Tuning a nanobody against a DUF1330 protein

The starting design is a nanobody of 119 residues, modelled against a largely helical face of its target, a DUF1330 domain-containing protein from Actinomycetota. All structures and binding outcomes here are computed, not measured.

Target sequence: MPEPQKPLHLCCLLWAHDDTADALTRYEDTVLDLLAEHGGAVVSRVIGAGHDGTPHEVQILSMADRDALDAYLADPRRVALADERDRTIARTDVFEVDIRTGGTSSL

Starting binder sequence: EVQLVESGGGVVQPGGSLRLSCAASGSILDIFLLYWYRQAAGIERELIATISSNGVIYYVDSVKGRFTISRDNSENTMYLQMNSLRAEDTGLYYCAASLLSEPWGPSYWGQGTLVTVSS

This is the structural model for those sequences.
Amino acid sequence: MPEPQKPLHLCCLLWAHDDTADALTRYEDTVLDLLAEHGGAVVSRVIGAGHDGTPHEVQILSMADRDALDAYLADPRRVALADERDRTIARTDVFEVDIRTGGTSSL
Amino acid sequence: EVQLVESGGGVVQPGGSLRLSCAASGSILDIFLLYWYRQAAGIERELIATISSNGVIYYVDSVKGRFTISRDNSENTMYLQMNSLRAEDTGLYYCAASLLSEPWGPSYWGQGTLVTVSS
Repeated sequence: MPEPQKPLHLCCLLWAHDDTADALTRYEDTVLDLLAEHGGAVVSRVIGAGHDGTPHEVQILSMADRDALDAYLADPRRVALADERDRTIARTDVFEVDIRTGGTSSL
Repeated sequence: EVQLVESGGGVVQPGGSLRLSCAASGSILDIFLLYWYRQAAGIERELIATISSNGVIYYVDSVKGRFTISRDNSENTMYLQMNSLRAEDTGLYYCAASLLSEPWGPSYWGQGTLVTVSS
């Protein structure tokens, strides 16, 4: 039988520019809809107020592999929104994570 | 680090052509996307074309069919062939790059090269 293929899980942290938080959310609504066409999914997406240096959005994303991520990032429909991204997102941090269930809950 | 230097700007009449170059140096193997932007006086810089490391190309509608982006990996240079130029194409043209490590948007910018389309 084939070996299981572990998906690529990412934590994405996004900070808005001043007064662009709503626009950041709308931009992300649009581009995240493209993930499914590239073998990806939004595992979790949370939106905060961005106070005290905290990110406006934290997203846990699943992609099939790095090639799928690269195809999503280079998708012309996403790239077409580059000017909007530049105006609305001040900082992006992305890093690979492992997703765990159970343990200590933060509810 | 990546350094980008544009060249090839100049003055041209409407209907004319220009070819812009963007020479990349430094950590060029790390480049994910290459971009052309332009900025007319008094307005925000706008994206006009991109090319990815695996050859995926995007153009905005206003330049589609008139401009051609290309790259020459042996010379680490990106080009923008601009044909059928119009007065509204006048502006400062920038190249930009994103890295594989930060592929979501451009992190490096050139200084710009001026294109003037006037009769």

Numbering runs sequentially along each chain and follows no antibody scheme. In the binder's CDR1 loop, F32 rests on target D70, L73 and A74, while T50, V56 and Y58 of CDR2 together cover target P76, V79 and A80. In CDR3, P103 meets target L73, L100 makes a backbone hydrogen bond with target R66, and W104 lies against target R85, T92 and V94. The framework also takes part: Y37 hydrogen-bonds to target D86, E44 forms a salt bridge with target R87, and L47 touches target V79.

Each trial makes changes to the reference, the best binder so far, and is judged against it.

Trial 1 makes P103E, replacing the CDR3 proline that rests on target L73. Does binding go up, go down or stay flat?

Prediction: Down, by a lot. The variant has no reliable pose. A charged glutamate probably suits the leucine poorly, and the loop also loses the stiffness that proline supplies.

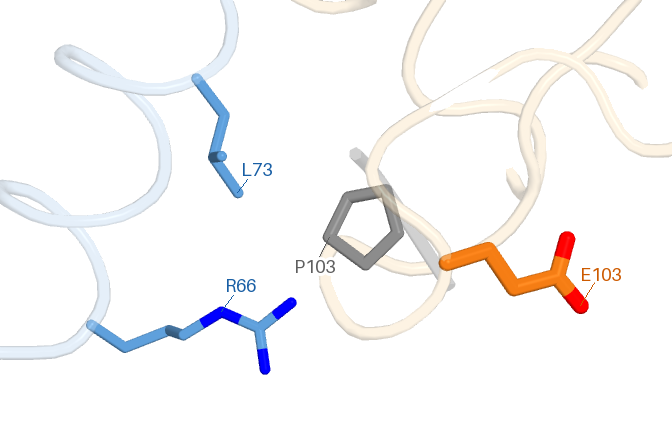
P103E is laid onto the earlier design's pose near target R66 and L73, with the old side chain gray, the new one orange and target residues blue. Only one of the repeated predictions is pictured each time, with dashes for its possible hydrogen bonds; the text follows the consensus of the predictions, so the two can differ.

Trial 2 makes F32Y, adding a hydroxyl to the CDR1 ring that lies on target D70, L73 and A74. Does the variant gain or lose affinity?

Prediction: It loses a great deal of affinity, and cannot be placed on the target with confidence. The site may lack room for the hydroxyl, or a partner to hydrogen-bond with it.

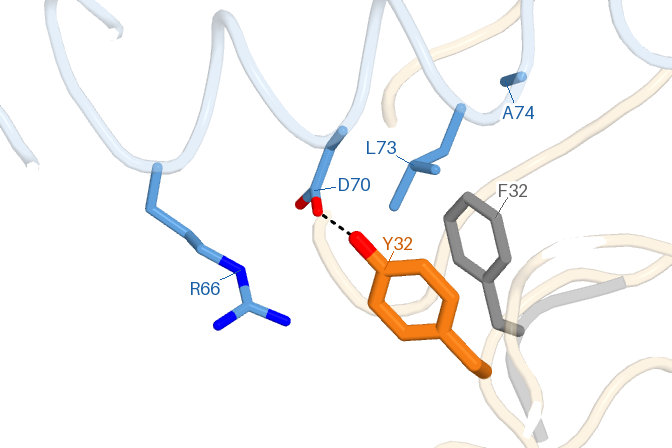
F32Y is shown with target R66, D70, L73 and A74.

Trial 3 makes I57Y in CDR2, where the isoleucine only grazes target P76. Does this favour binding or disfavour it?

Prediction: Disfavours it. The tyrosine finds no lasting contact, and the binder shifts. Binder L33 and Y35 reach target A74 and V79, but binder F32 leaves target A74 and the salt bridge to target R87 breaks. The rearrangement seems to cost more than it returns.

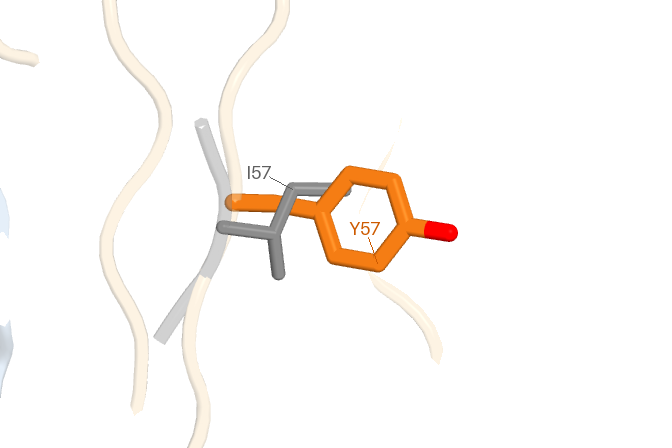
I57Y is shown with the old binder laid onto the new pose and no target residue close enough to draw.

Trial 4 makes F32V, putting a small branched side chain where the ring spans target D70, L73 and A74. Is this an improvement on the reference?

Prediction: No, a step backward. The valine holds only target L73. In the shifted pose, binder W104 reaches target C12 and L61, but the links to target R87 and R66 are lost. Valine is probably too short to cover the patch.

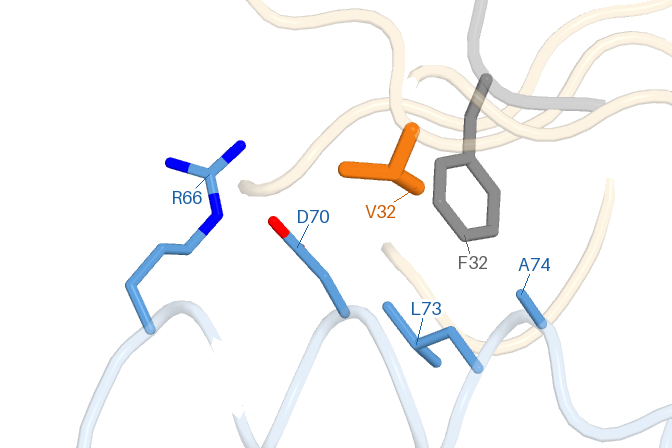
F32V is shown with target R66, D70, L73 and A74.

Trial 5 makes F32Y/T50D/Y58E/L100I. In the reference, F32 covers target D70, L73 and A74, T50 touches target V79, Y58 lies over target P76, V79 and A80, and L100 has its backbone bond with target R66. How do these changes alter recognition of the target?

Prediction: Recognition worsens sharply, and no trustworthy pose emerges. Acidic groups beside a nonpolar patch may hurt, but F32Y fares very poorly alone, so the other changes cannot be judged.

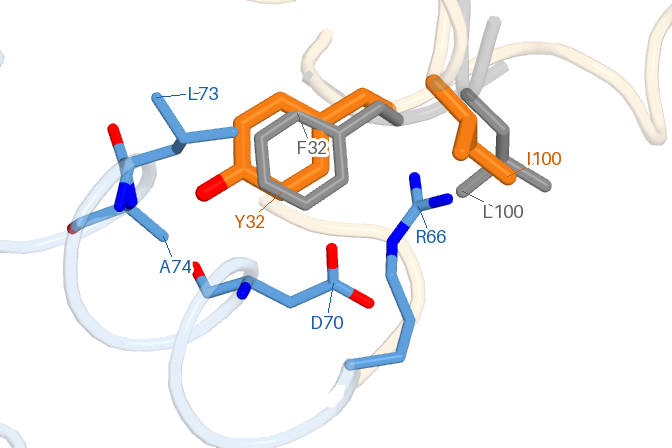
F32Y and L100I are laid onto the earlier design's pose near target R66, D70, L73 and A74.

Trial 6 makes P106D, at a CDR3 proline that just brushes target D86. Would it be worth keeping for binding purposes?

Prediction: Yes, binding improves with it, and this variant becomes the reference. The aspartate forms a salt bridge with target R85, although it also sits near the like charge of target D86. The pose shifts, bringing binder L33 onto target A74 and V79 and binder Y35 onto target V79, while binder T50 and V56 lose their packing. The new charge pair and closer CDR1 fit plausibly outweigh the losses.

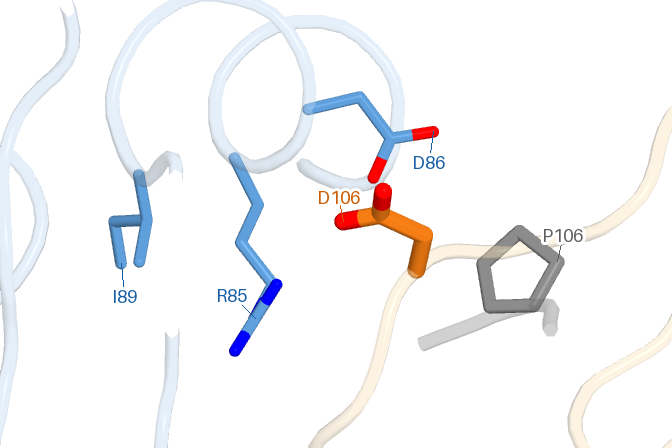
P106D is shown with target R85, D86 and I89.

Trial 7 makes F32L/Y35R/Y58L/G105K. In the reference, F32 sits on target D70, L73 and A74, Y35 on target V79 and A82, and Y58 on target P76, while G105 skims target R85. Is binding up, down or flat?

Prediction: Far down, with no dependable pose. Removing aromatic rings and putting a lysine near an arginine could both do harm, but the trial does not separate them.

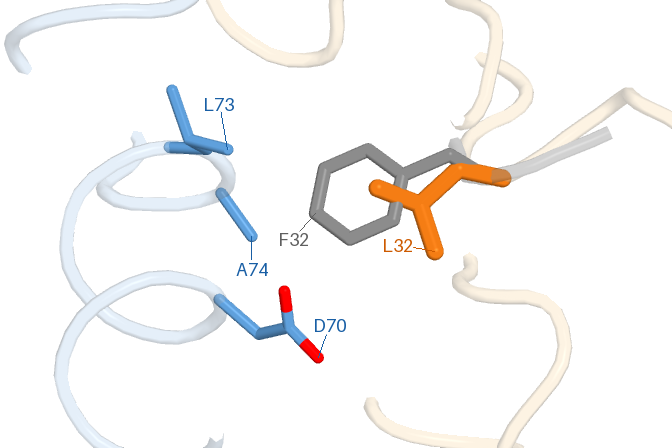
F32L is laid onto the earlier design's pose near target D70, L73 and A74.

Trial 8 makes Y35E, replacing the CDR1 tyrosine that lies against target V79 and A82. Is affinity gained or lost?

Prediction: The variant gains affinity, so Y35E joins P106D in the reference. The glutamate still touches target V79. Binder W109 settles on target A82, while binder Y37 gives up its contacts with target A80 and A82. Removing the ring may let neighbours fit better, though the contacts do not clearly explain the gain.

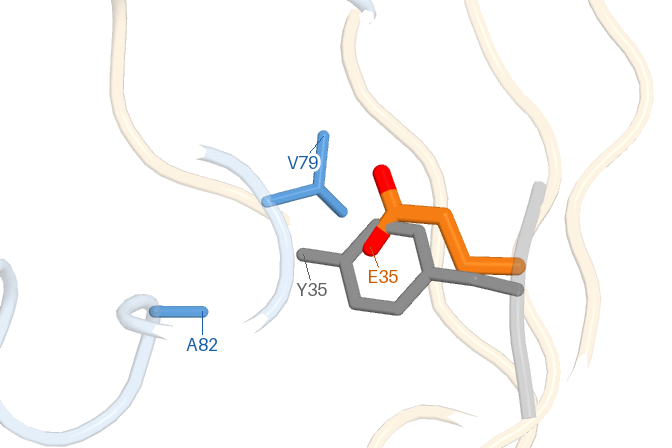
Y35E is shown with target V79 and A82.

Trial 9 makes F32I/L33Y/L100Y/S107N. Binder F32 covers target D70, L73 and A74, and its neighbour L33 meets target A74 and V79. Binder L100 now has no stable partner, and binder S107 hydrogen-bonds to target R85. Does the combination favour binding or disfavour it?

Prediction: Strongly disfavours it, leaving the pose uncertain. Reshaping adjacent CDR1 residues may spoil their fit around target A74, although no single change can be blamed.

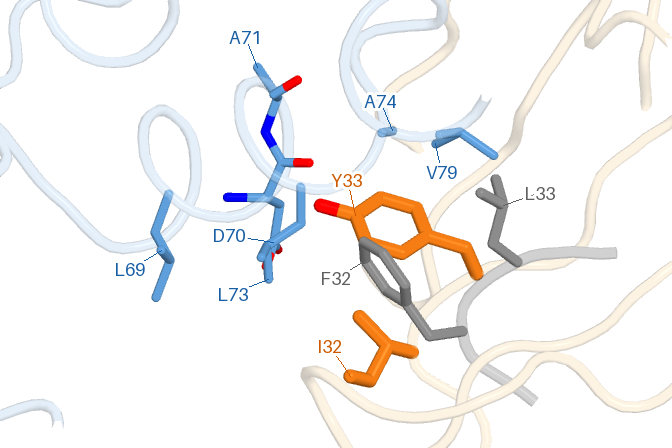
L33Y and F32I are shown with target L69, D70, A71, L73, A74 and V79.

Trial 10 makes P103E in the updated reference, where the proline still rests on target L73. Is the variant an improvement?

Prediction: No, a long step backward, again without a reliable pose. The changes adopted elsewhere do not appear to lessen the need for this proline.

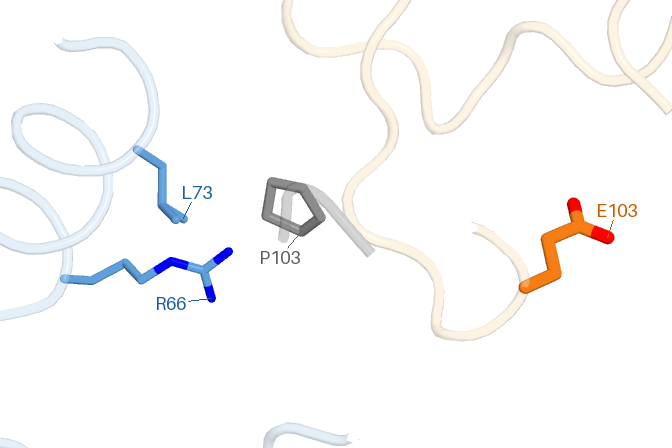
P103E is laid onto the earlier design's pose near target R66 and L73.

Trial 11 makes L100M, at a CDR3 leucine with no persistent target contact. How does this alter recognition?

Prediction: Recognition is essentially unchanged, and the reference stays. Methionine finds no partner either, and binder W109 loses a hydrogen bond to target D86. Exchanging nonpolar side chains probably matters little when neither engages the target.

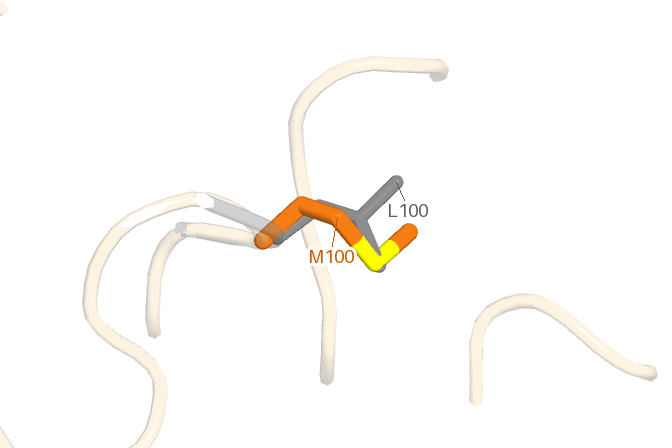
L100M is shown with no target residue close enough to draw.

Trial 12 makes S107N, replacing the CDR3 serine that hydrogen-bonds to target R85. If adopted, would it be worth keeping?

Prediction: Not especially; binding barely changes, and serine stays. The asparagine loses that bond and only grazes target A82, while binder Y37 gains contact with the same alanine. These effects may roughly cancel.

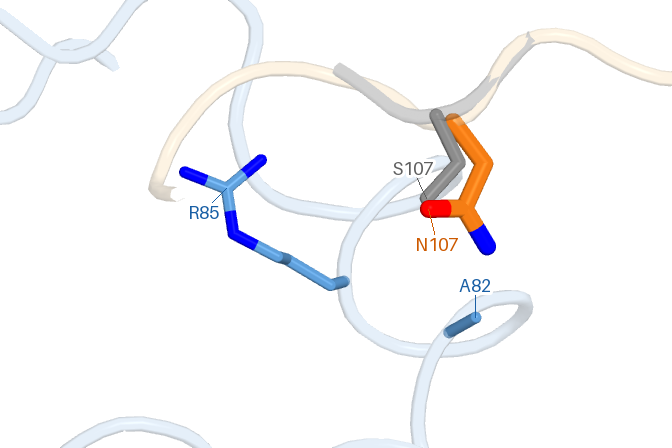
S107N is shown with target A82 and R85.

Trial 13 makes P103I, exchanging the proline on target L73 for a branched nonpolar residue. Does binding go up, go down or stay flat?

Prediction: Steeply down, with no convincing pose. Isoleucine is chemically a good partner for leucine, which suggests that proline's compact ring or its hold on the backbone matters more than nonpolar character alone.

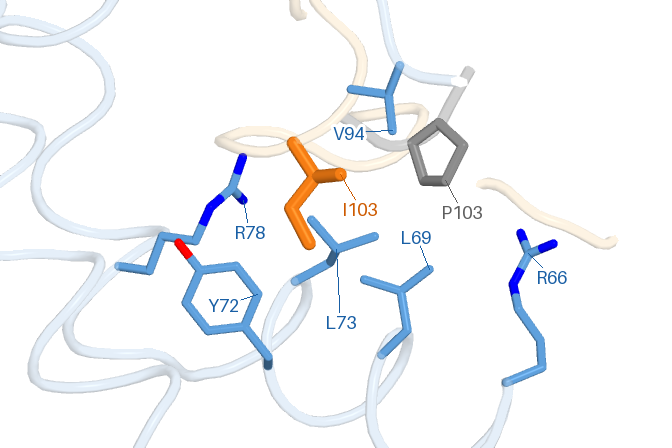
P103I is laid onto the earlier design's pose near target R66, L69, Y72, L73, R78 and V94.

Trial 14 makes F32I/E35L/T50S/Y58L. In the reference, F32 lies on target D70, L73 and A74, E35 on target V79, and Y58 on target P76, while T50 scarcely reaches target V79. Does the variant gain or lose affinity?

Prediction: It loses affinity heavily, and its placement is unresolved. Every variant lacking binder F32 has fared poorly, so that change is a suspect, but the others may contribute.

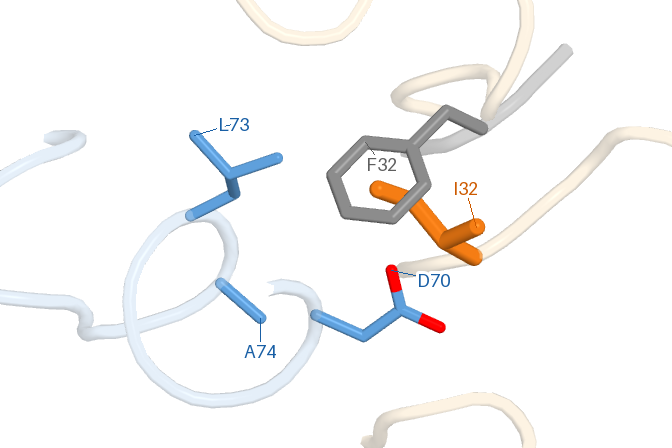
F32I is shown with target D70, L73 and A74.

Trial 15 makes P103Y, putting an aromatic ring where proline meets target L73. Does this favour binding or disfavour it?

Prediction: Greatly disfavours it, and no pose is credible. With acidic, branched and aromatic replacements all faring badly, the likeliest reading is that the loop depends on proline's geometry.

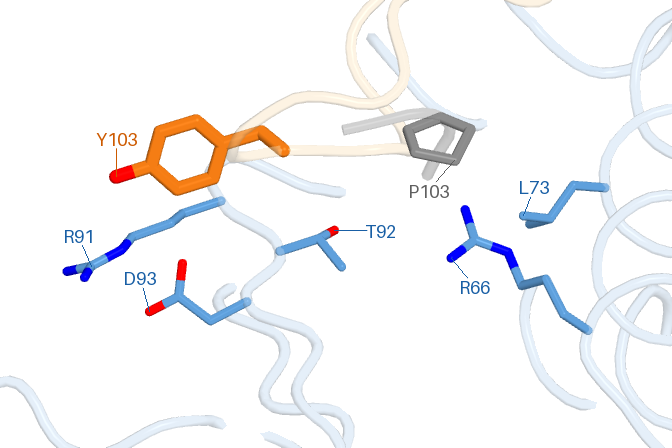
P103Y is laid onto the earlier design's pose near target R66, L73, R91, T92 and D93.

Trial 16 makes S98I/L100R/D106P/S107D, all in CDR3. In the reference, S98 and L100 have no lasting target contact, D106 sits near the like charge of target D86, and S107 hydrogen-bonds to target R85. Is this an improvement on the reference?

Prediction: Yes, an improvement, and all four changes are carried forward. Binder R100 forms a salt bridge with target D70, as binder D107 does with target R85. The restored P106 rests on target D86, and the new I98 lightly touches target L73, R78 and V79. Binder R45, P103 and W104 add contacts with target D83, R78 and L69 respectively, while binder W109 lets go of target A82 and D86. Moving the acid along by one position may pair it with the arginine while easing repulsion, but no change can be credited alone.

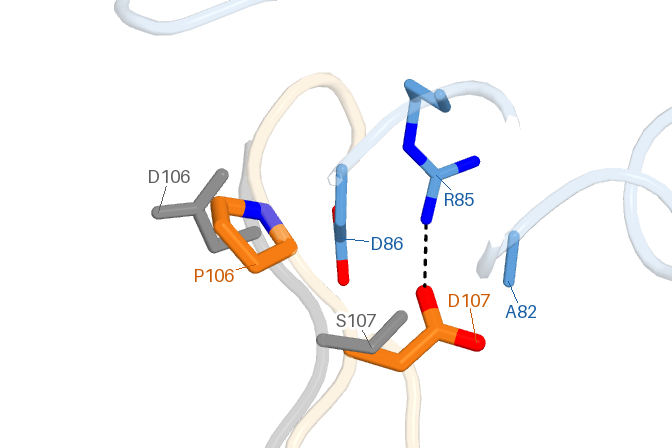
D106P and S107D are shown with target A82, R85 and D86.

Trial 17 makes P103E in this reference, where the proline touches target L73 and has a backbone hydrogen bond with target R78. How does the change alter recognition?

Prediction: Recognition worsens severely, and the reference stays. The glutamate holds no steady contact, the pose shifts, and binder R45 and W104 lose their packing with target D83 and T92 respectively. This fits the idea that proline helps position the neighbouring tryptophan.

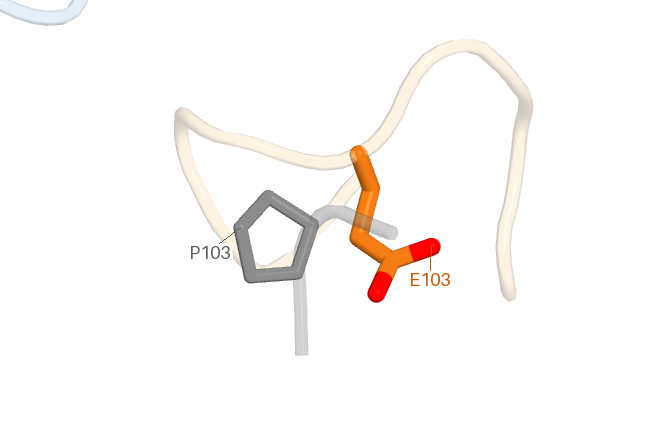
P103E is shown with the old binder laid onto the new pose and no target residue close enough to draw.

The best design overall comes from trial 16 and differs from the start by Y35E/S98I/L100R/S107D, with position 106 back at proline. It is predicted to bind far better than the starting design, and its modelled interface is confident.

Final binder sequence: EVQLVESGGGVVQPGGSLRLSCAASGSILDIFLLEWYRQAAGIERELIATISSNGVIYYVDSVKGRFTISRDNSENTMYLQMNSLRAEDTGLYYCAAILRSEPWGPDYWGQGTLVTVSS

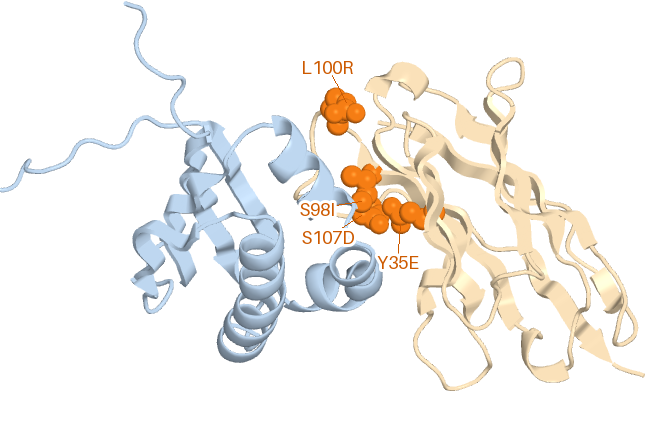
The whole final complex is shown with the target pale blue, the binder pale orange and the side chains that differ from the start as orange spheres.

For this target, the predictions favour a closely fitted nonpolar centre with complementary charges around it. The clearest preferences are phenylalanine at binder position 32, covering target D70, L73 and A74, and proline at binder position 103, against target L73. Binder W104 lies among target L10, L69, L73, T92 and V94, while binder L33, L47 and Y58 together cover target A74, P76, V79 and A80. Large nonpolar or aromatic side chains look suitable at those positions, though none is tested alone. At binder position 35, glutamate is preferred to tyrosine.

Around that centre, the favoured design pairs binder R100 with target D70, binder R45 with target D83, and binder D107 with target R85. An acid within reach of target R85 features in two predicted gains, once at binder position 106 and once at 107. The predictions argue against replacing binder F32 or P103, even with something as similar as tyrosine for phenylalanine, and against tyrosine at binder position 57.